# Minibinder design against an Acinetobacter HxlR family transcriptional regulator

Target sequence: MKWIEATEQNCPIAQSLAIFGDRWTLLIIRNAFTGMRKFEHFQKSLGVTRHVLAERLSRLVEQGILEKQPYIDRQQRFEYVLTEKGRELLPILMAMVEWGVKWTEADPPNFNQLMG

Starting binder sequence: SARERLKKYIRKLKRQIKQMLKNKAETKADLKNLPDEADDERAELEANLEFTITMIAWLKERAAEGEAEVQ

Structure prediction before any mutation:
């Protein structure tokens, strides 16, 4: 990320934020944890533009958090599946849930509706 | 007060556990109703079920810790 100063380049928190410190990336990861794999499902669930979603998914694949896999059918479409590196983000996601339940007015999400 | 915030937090955790238990039951039912050849859909629902079970266990542990602290 261009906004990170040189001193912050050695900070593990700043390095993590360079990967998932935007509005959409942790929500994409959350949806992947719930079993969502298809581009169109991520787009519908998040209401994000196709361009922004494509860029975020590409970055997650480049970082080794998601793996791009060919779809089984003949349509030559791709799915996005969590890697071992990606699955290690679960404790971070859970910590955010705990903090959010405690300190915000957010209701628990219905994860079945996210699958759409 | 700190005690009242903790009690509110515990109640919110329990509400979320109830929702996740409903999600678990719905996902299990959807898995039972899938056609044998729906491999992609089955993989998605199995991942969702695994996540749901993990989340329930985690939330229950947090609630139990909170209740012990209230005591």
């Amino acid at each position: 990320m261009k906004w990170i100063e040189a001193t912050e380049q050695n900070c593990p928190i700043a390095q993590s934020l360079a990967i998932f410190g935007d509005r959409w990336t942790l929500l994409i990861i959350r949806n992947a944890f719930t079993g969502m794999r298809k581009f169109e499902h991520f787009q519908k669930s998040l209401g994000v533009t196709r361009h922004v979603l494509a860029e975020r998914l590409s970055r997650l694949v480049e970082q080794g958090i998601l793996e791009k896999q060919p779809y089984i059918d003949r349509q030559q479409r791709f799915e996005y599946v969590l890697t071992e590196k990606g699955r290690e983000l679960l404790p971070i996601l859970m910590a955010m849930v705990e903090w959010g339940v405690k300190w915000t007015e957010a209701d628990p999400p219905n994860f079945n509706q996210l699958m759409g | 007060s700190a005690r009242e915030r903790l009690k509110k937090y515990i109640r919110k955790l329990k509400r979320q556990i109830k929702q996740m238990l409903k999600n678990k039951a719905e996902t299990k039912a959807d898995l039972k109703n899938l056609p044998d050849e729906a491999d992609d859909e089955r993989a998605e629902l199995e991942a969702n079920l695994e996540f749901t079970i993990t989340m329930i266990a985690w939330l229950k542990e947090r609630a139990a810790e909170g209740e012990a602290e209230v005591q």

None of these binders was made or tested; all structures and binding effects are predictions.

## Helix 2 and the target's hydrophobic patch

Model output for Glu26→Leu/Phe51→Tyr showed impaired binding, so the starting design remained the incumbent. Binder Phe51 had rested against target Phe33, Thr34, Leu90 and Phe111, while Glu26 on helix 1 only grazed target Asn112. An added hydroxyl may suit that largely nonpolar patch poorly, but the candidate could not be placed reliably, and neither substitution was isolated.

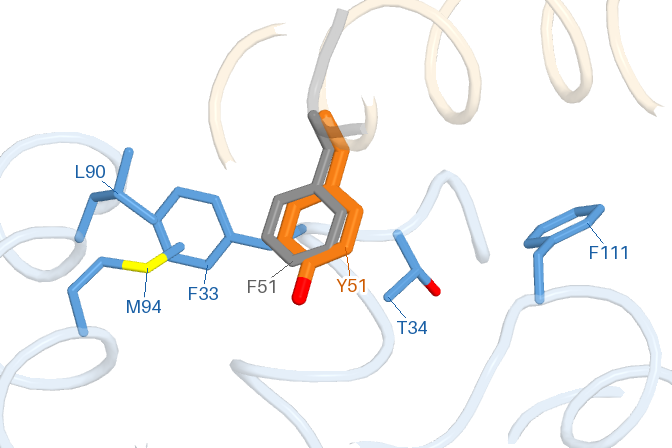
Phe51→Tyr beside target Phe33, Thr34, Leu90 and Phe111, with the old side chain gray, the new one orange and target residues blue. Each close-up shows one of several predicted models, with close polar atoms joined by dashes; some don't hold up in repeat predictions, and the text doesn't count them.

Introducing Trp58→Phe improved predicted binding, and this candidate became the incumbent. Both rings lay against target Met94 and Glu98, so the smaller one may simply have fitted better. Elsewhere, binder Asn23 and Asn48 gained hydrogen bonds to target Asn112, while binder Met55 lost contact with target Phe111.

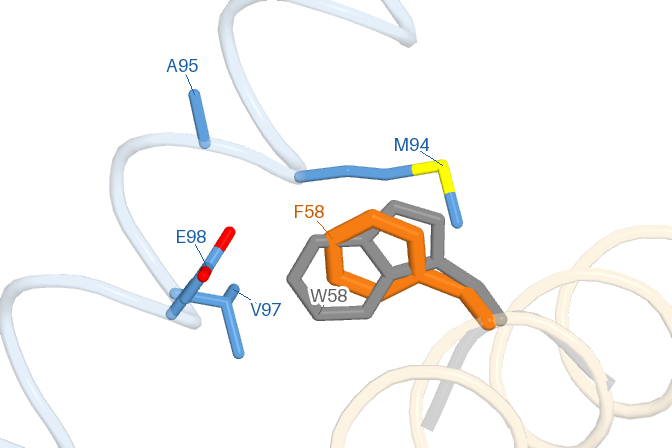
Trp58→Phe beside target Met94, Ala95, Val97 and Glu98.

Applied to the new incumbent, Arg15→Lys/Phe51→Asn was predicted to be severely detrimental and was dropped. Position 15 on helix 1 lost its salt bridge to target Asp107. The binder sat differently, with Asn51 away from the hydrophobic patch and only brushing target Arg87 and Met115. Either loss could have mattered.

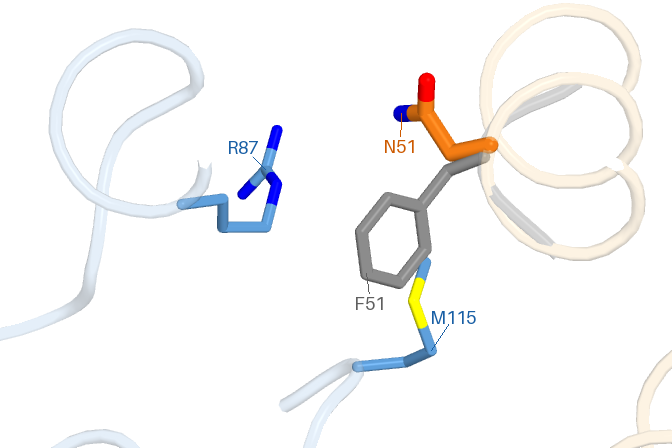
Phe51→Asn near target Arg87 and Met115, with the old binder laid onto the new pose.

With Arg5→Ala/Met55→Ile, the binder was expected to bind worse, and the incumbent stayed. Position 5 on helix 1 gave up only a faint contact with target Trp103. Binder Met55 had reached target Met94 and Val97, whereas the shorter, branched isoleucine reached only Met94. Lost reach is a plausible cause, though the pairing leaves it unproven.

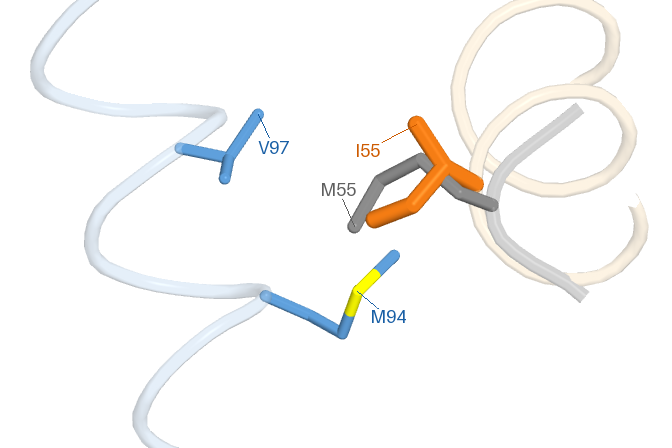
Met55→Ile beside target Met94 and Val97.

## Around target Glu98 and Val101

Following Leu13→Ile on helix 1, modelled binding was far worse than the incumbent's, so leucine stayed. Both isomers touched target Val101, and the contacts do not explain the drop.

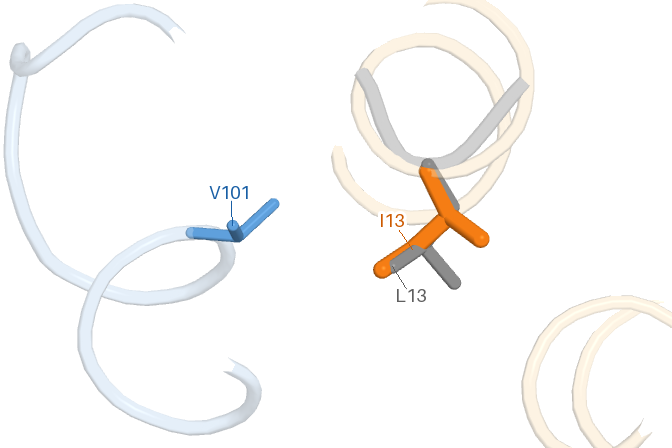
Leu13→Ile beside target Val101.

The model reported essentially unaltered binding for Arg62→Lys on helix 2, and the incumbent was kept. Lysine preserved the packing against target Glu98 and added a salt bridge to it, while binder Asn48 lost its hydrogen bond to target Asn112. These changes may have offset each other.

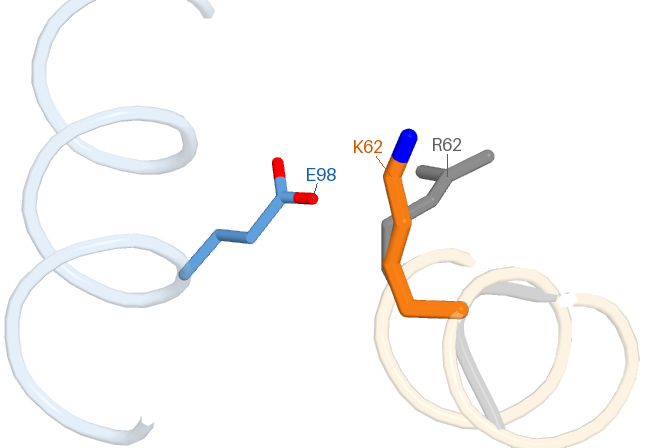
Arg62→Lys beside target Glu98.

## The target's loops and their neighbours

Introducing Tyr9→Val/Asn23→Ser on helix 1 brought a steep decline in predicted binding, and neither was kept. Valine scarcely reached target Val101 and Lys102, which the tyrosine ring had covered. Serine still hydrogen-bonded to target Asn112 but lost the bond to Asn110. New bonds to the target backbone formed elsewhere, but binder Leu13 left target Val101, among other losses. Thinner packing there may have contributed.

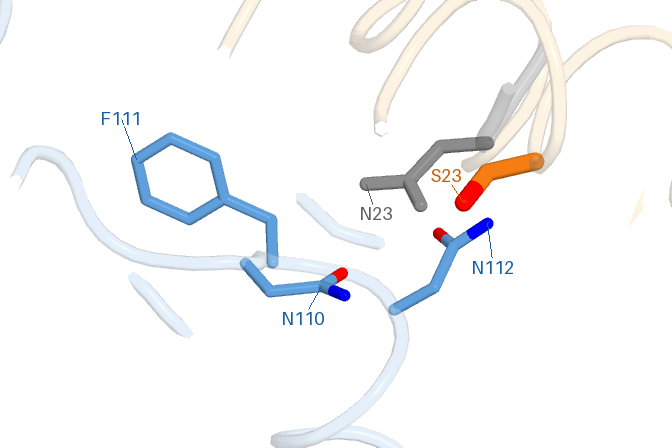
Asn23→Ser beside target Asn110, Phe111 and Asn112.

Asn23→Thr/Asn48→His was predicted to be detrimental and was set aside. Threonine stayed against target Asn112 without the earlier hydrogen bonds to it and Asn110. On helix 2, histidine kept the bond to the target's Thr34 backbone but traded the one to Asn112 for packing against Thr34, Phe111 and Met115. The added packing apparently did not repay the lost polar contacts.

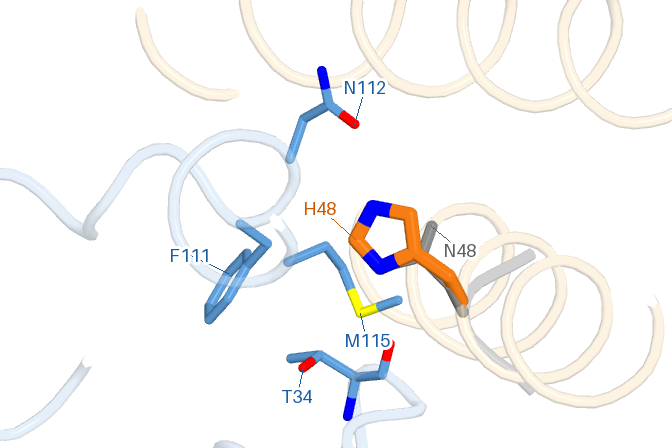
Asn48→His among target Thr34, Phe111, Asn112 and Met115.

When Asp40→Ser was made on helix 2, the binder was expected to bind about equally well, leaving the incumbent in place. Serine removed a negative charge near target Glu79, hydrogen-bonded to target Lys38 and Glu79, and stayed against Tyr71. The more compatible chemistry brought no clear advantage, suggesting that this position contributed little.

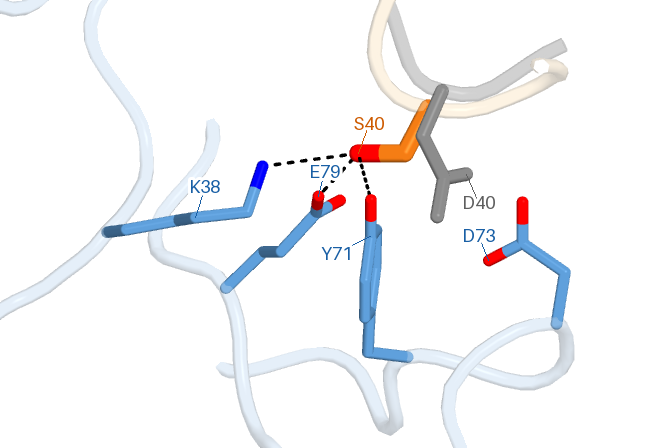
Asp40→Ser among target Lys38, Tyr71, Asp73 and Glu79.

Following Gln16→Gly/Arg62→Lys, computed binding surpassed the incumbent's, and both substitutions were carried forward. Gln16 on helix 1 had leaned on target Pro108, which glycine hardly touched, and Lys62 again formed a salt bridge with target Glu98. Because Arg62→Lys alone had been neutral, the gain probably depended on glycine.

Removing that side chain may have let the target loop settle differently. Binder Lys12 gained a bond to the target's Ala106 backbone, and binder Met20 and Arg5 gained packing against target Pro109 and Trp103, respectively, although hydrogen bonds to target Asn112 were lost.

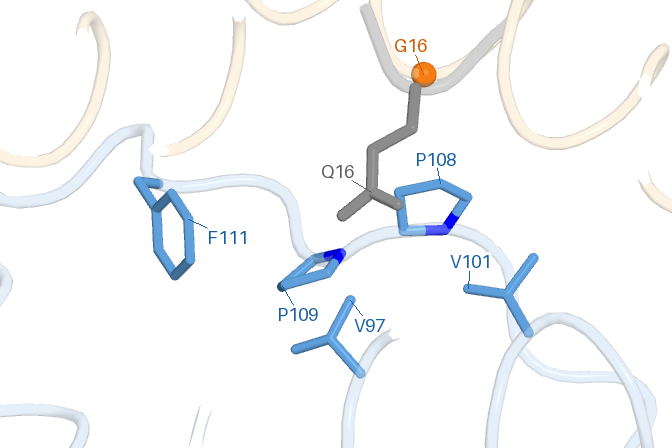
Gln16→Gly near target Val101, Pro108, Pro109 and Phe111.

Model output for Lys12→His/Asn48→Thr showed greatly impaired binding, and the candidate was discarded. Binder Lys12 had hydrogen-bonded to the target backbone at Val101, Thr104 and Ala106, and binder Asn48 to target Gln113 and the Thr34 backbone. Shorter replacements might not span those distances, but no dependable pose emerged to show it.

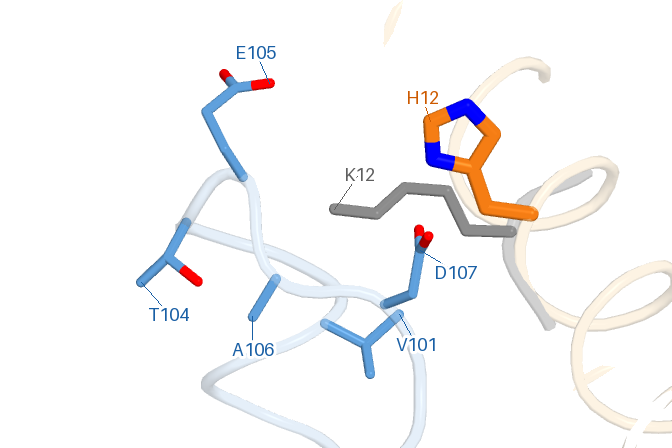
Lys12→His near target Val101, Thr104 and Ala106, with the candidate laid onto the earlier design's pose.

## The nonpolar face of helix 2

Introducing Asp30→Leu/Phe51→Pro produced a large decline in predicted binding, so the incumbent stood. Position 30 on helix 1 had no lasting target contact in either form. Proline retained target Phe33 and Phe111 but lost Thr34 and Leu90, although binder Thr54 picked up the latter. Reduced coverage and proline's tendency to disrupt helices are plausible causes, but its effect was not isolated.

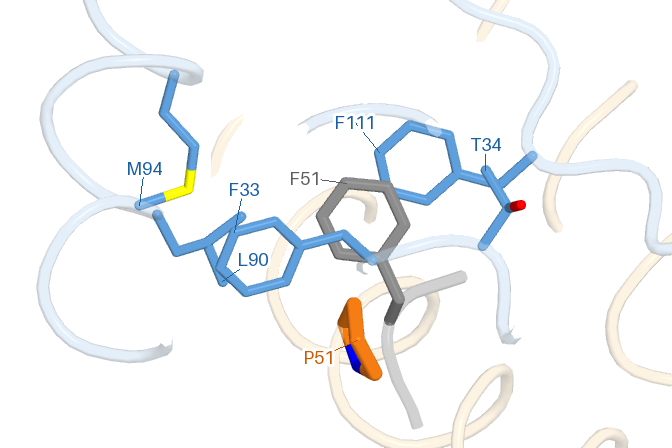
Phe51→Pro beside target Phe33, Thr34, Leu90 and Phe111.

Applied to the incumbent, Leu59→Lys was predicted to be strongly detrimental and was rejected. Leucine had sat against target Pro108, whereas lysine only skimmed it and Val97. Packing against target Pro109 and Gly35 also disappeared elsewhere. A charge was probably costly in such nonpolar surroundings.

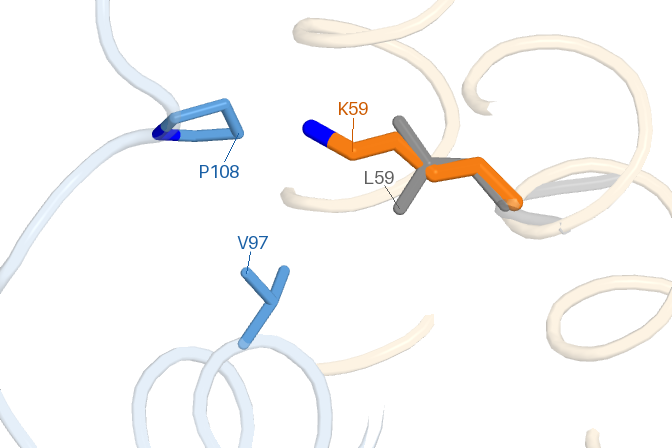
Leu59→Lys beside target Val97 and Pro108.

## The contact face of helix 1

With Tyr9→Phe, the binder was expected to bind about as well, and tyrosine stayed. Phenylalanine still covered target Val101 and Lys102 and also reached Glu98, suggesting that the hydroxyl was dispensable. Binder Lys12 gained contact with target Asp107, while binder Leu13 lost target Val101.

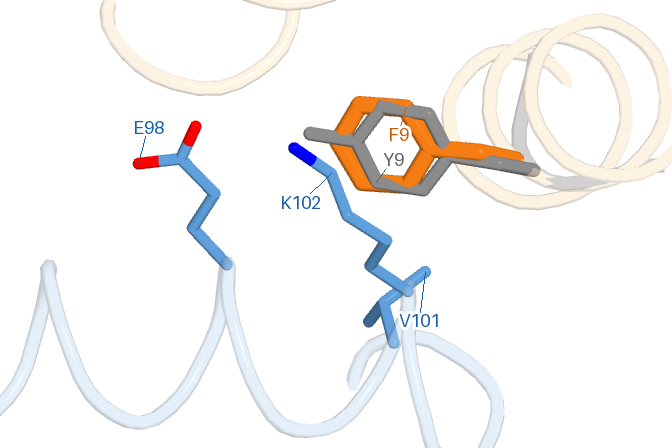
Tyr9→Phe beside target Glu98, Val101 and Lys102.

Following Asn23→Asp, modelled binding roughly matched the incumbent's, and the substitution was not adopted. A hydrogen bond to target Asn110 gave way to bonding and packing with target Asn112, apparently an even exchange.

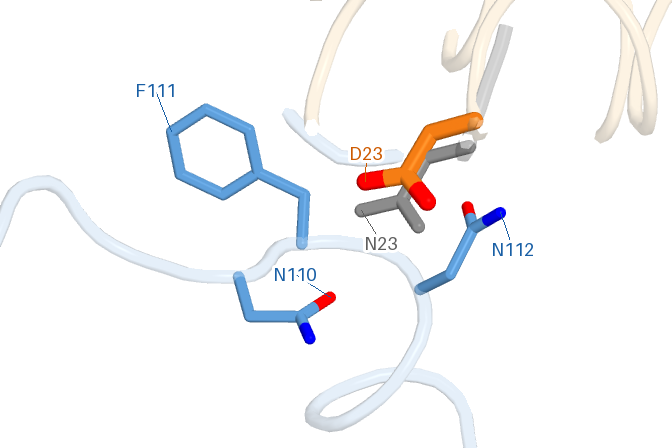
Asn23→Asp beside target Asn110, Phe111 and Asn112.

The model reported improved binding for Met20→Asn, making this candidate the incumbent. Methionine had rested against target Pro109 and Phe111. Asparagine instead hydrogen-bonded to the Pro109 backbone and lay against target Asn110. Binder Met55 gained contact with target Pro109, while binder Arg5 and Asn23 lost their contacts with target Trp103 and Asn110, respectively. A short amide able to pair with backbone probably suited this loop better than a long nonpolar chain.

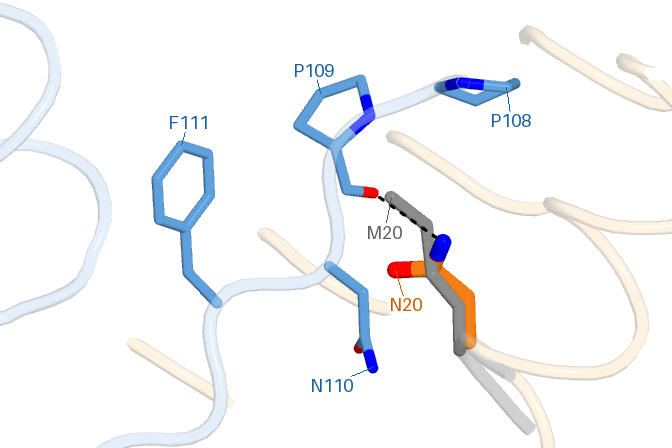
Met20→Asn beside target Pro108, Pro109, Asn110 and Phe111.

## The interface as a whole

The best candidate carried Gln16→Gly/Met20→Asn/Trp58→Phe/Arg62→Lys. It was predicted to bind far better than the start, with a confidently modelled interface.

Final binder sequence: SARERLKKYIRKLKRGIKQNLKNKAETKADLKNLPDEADDERAELEANLEFTITMIAFLKEKAAEGEAEVQ

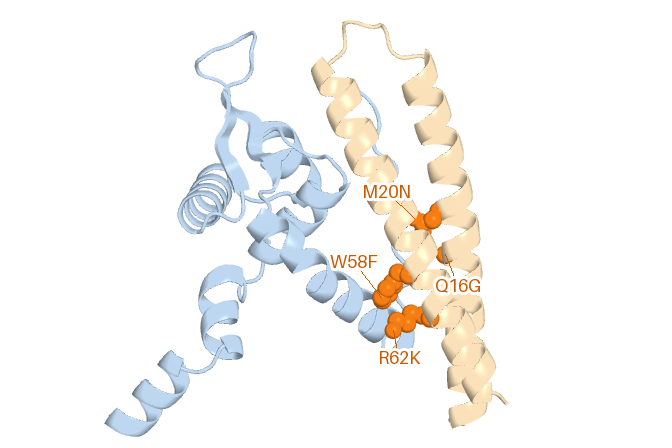
The final complex, with the target pale blue, the binder pale orange and side chains that differ from the start as orange spheres.

On binder helix 2, the predictions favor a nonpolar face: Phe51 against target Phe33, Thr34, Leu90 and Phe111, Met55 reaching target Met94 and Val97, and Leu59 against target Pro108. Phenylalanine is preferred to tryptophan at 58, and either lysine or arginine at 62 suits target Glu98.

On helix 1, they favor an aromatic ring at 9 and leucine at 13 beside target Val101, with glycine at 16, at least alongside Lys62. The target's loops appear to want polar partners: binder Lys12, Asn20 and Asn48 for their backbone, and binder Lys8 and Arg15 for target Glu105 and Asp107. Binder position 23 tolerates aspartate, and 40 tolerates serine.

The clearest substitutions to avoid are Leu13→Ile and Leu59→Lys, each of which sharply lowered predicted binding alone. Every candidate that replaced binder Phe51, Asn48, Lys12, Arg15 or Met55 also fared worse, so the predictions favor keeping them, although that evidence came only from paired substitutions.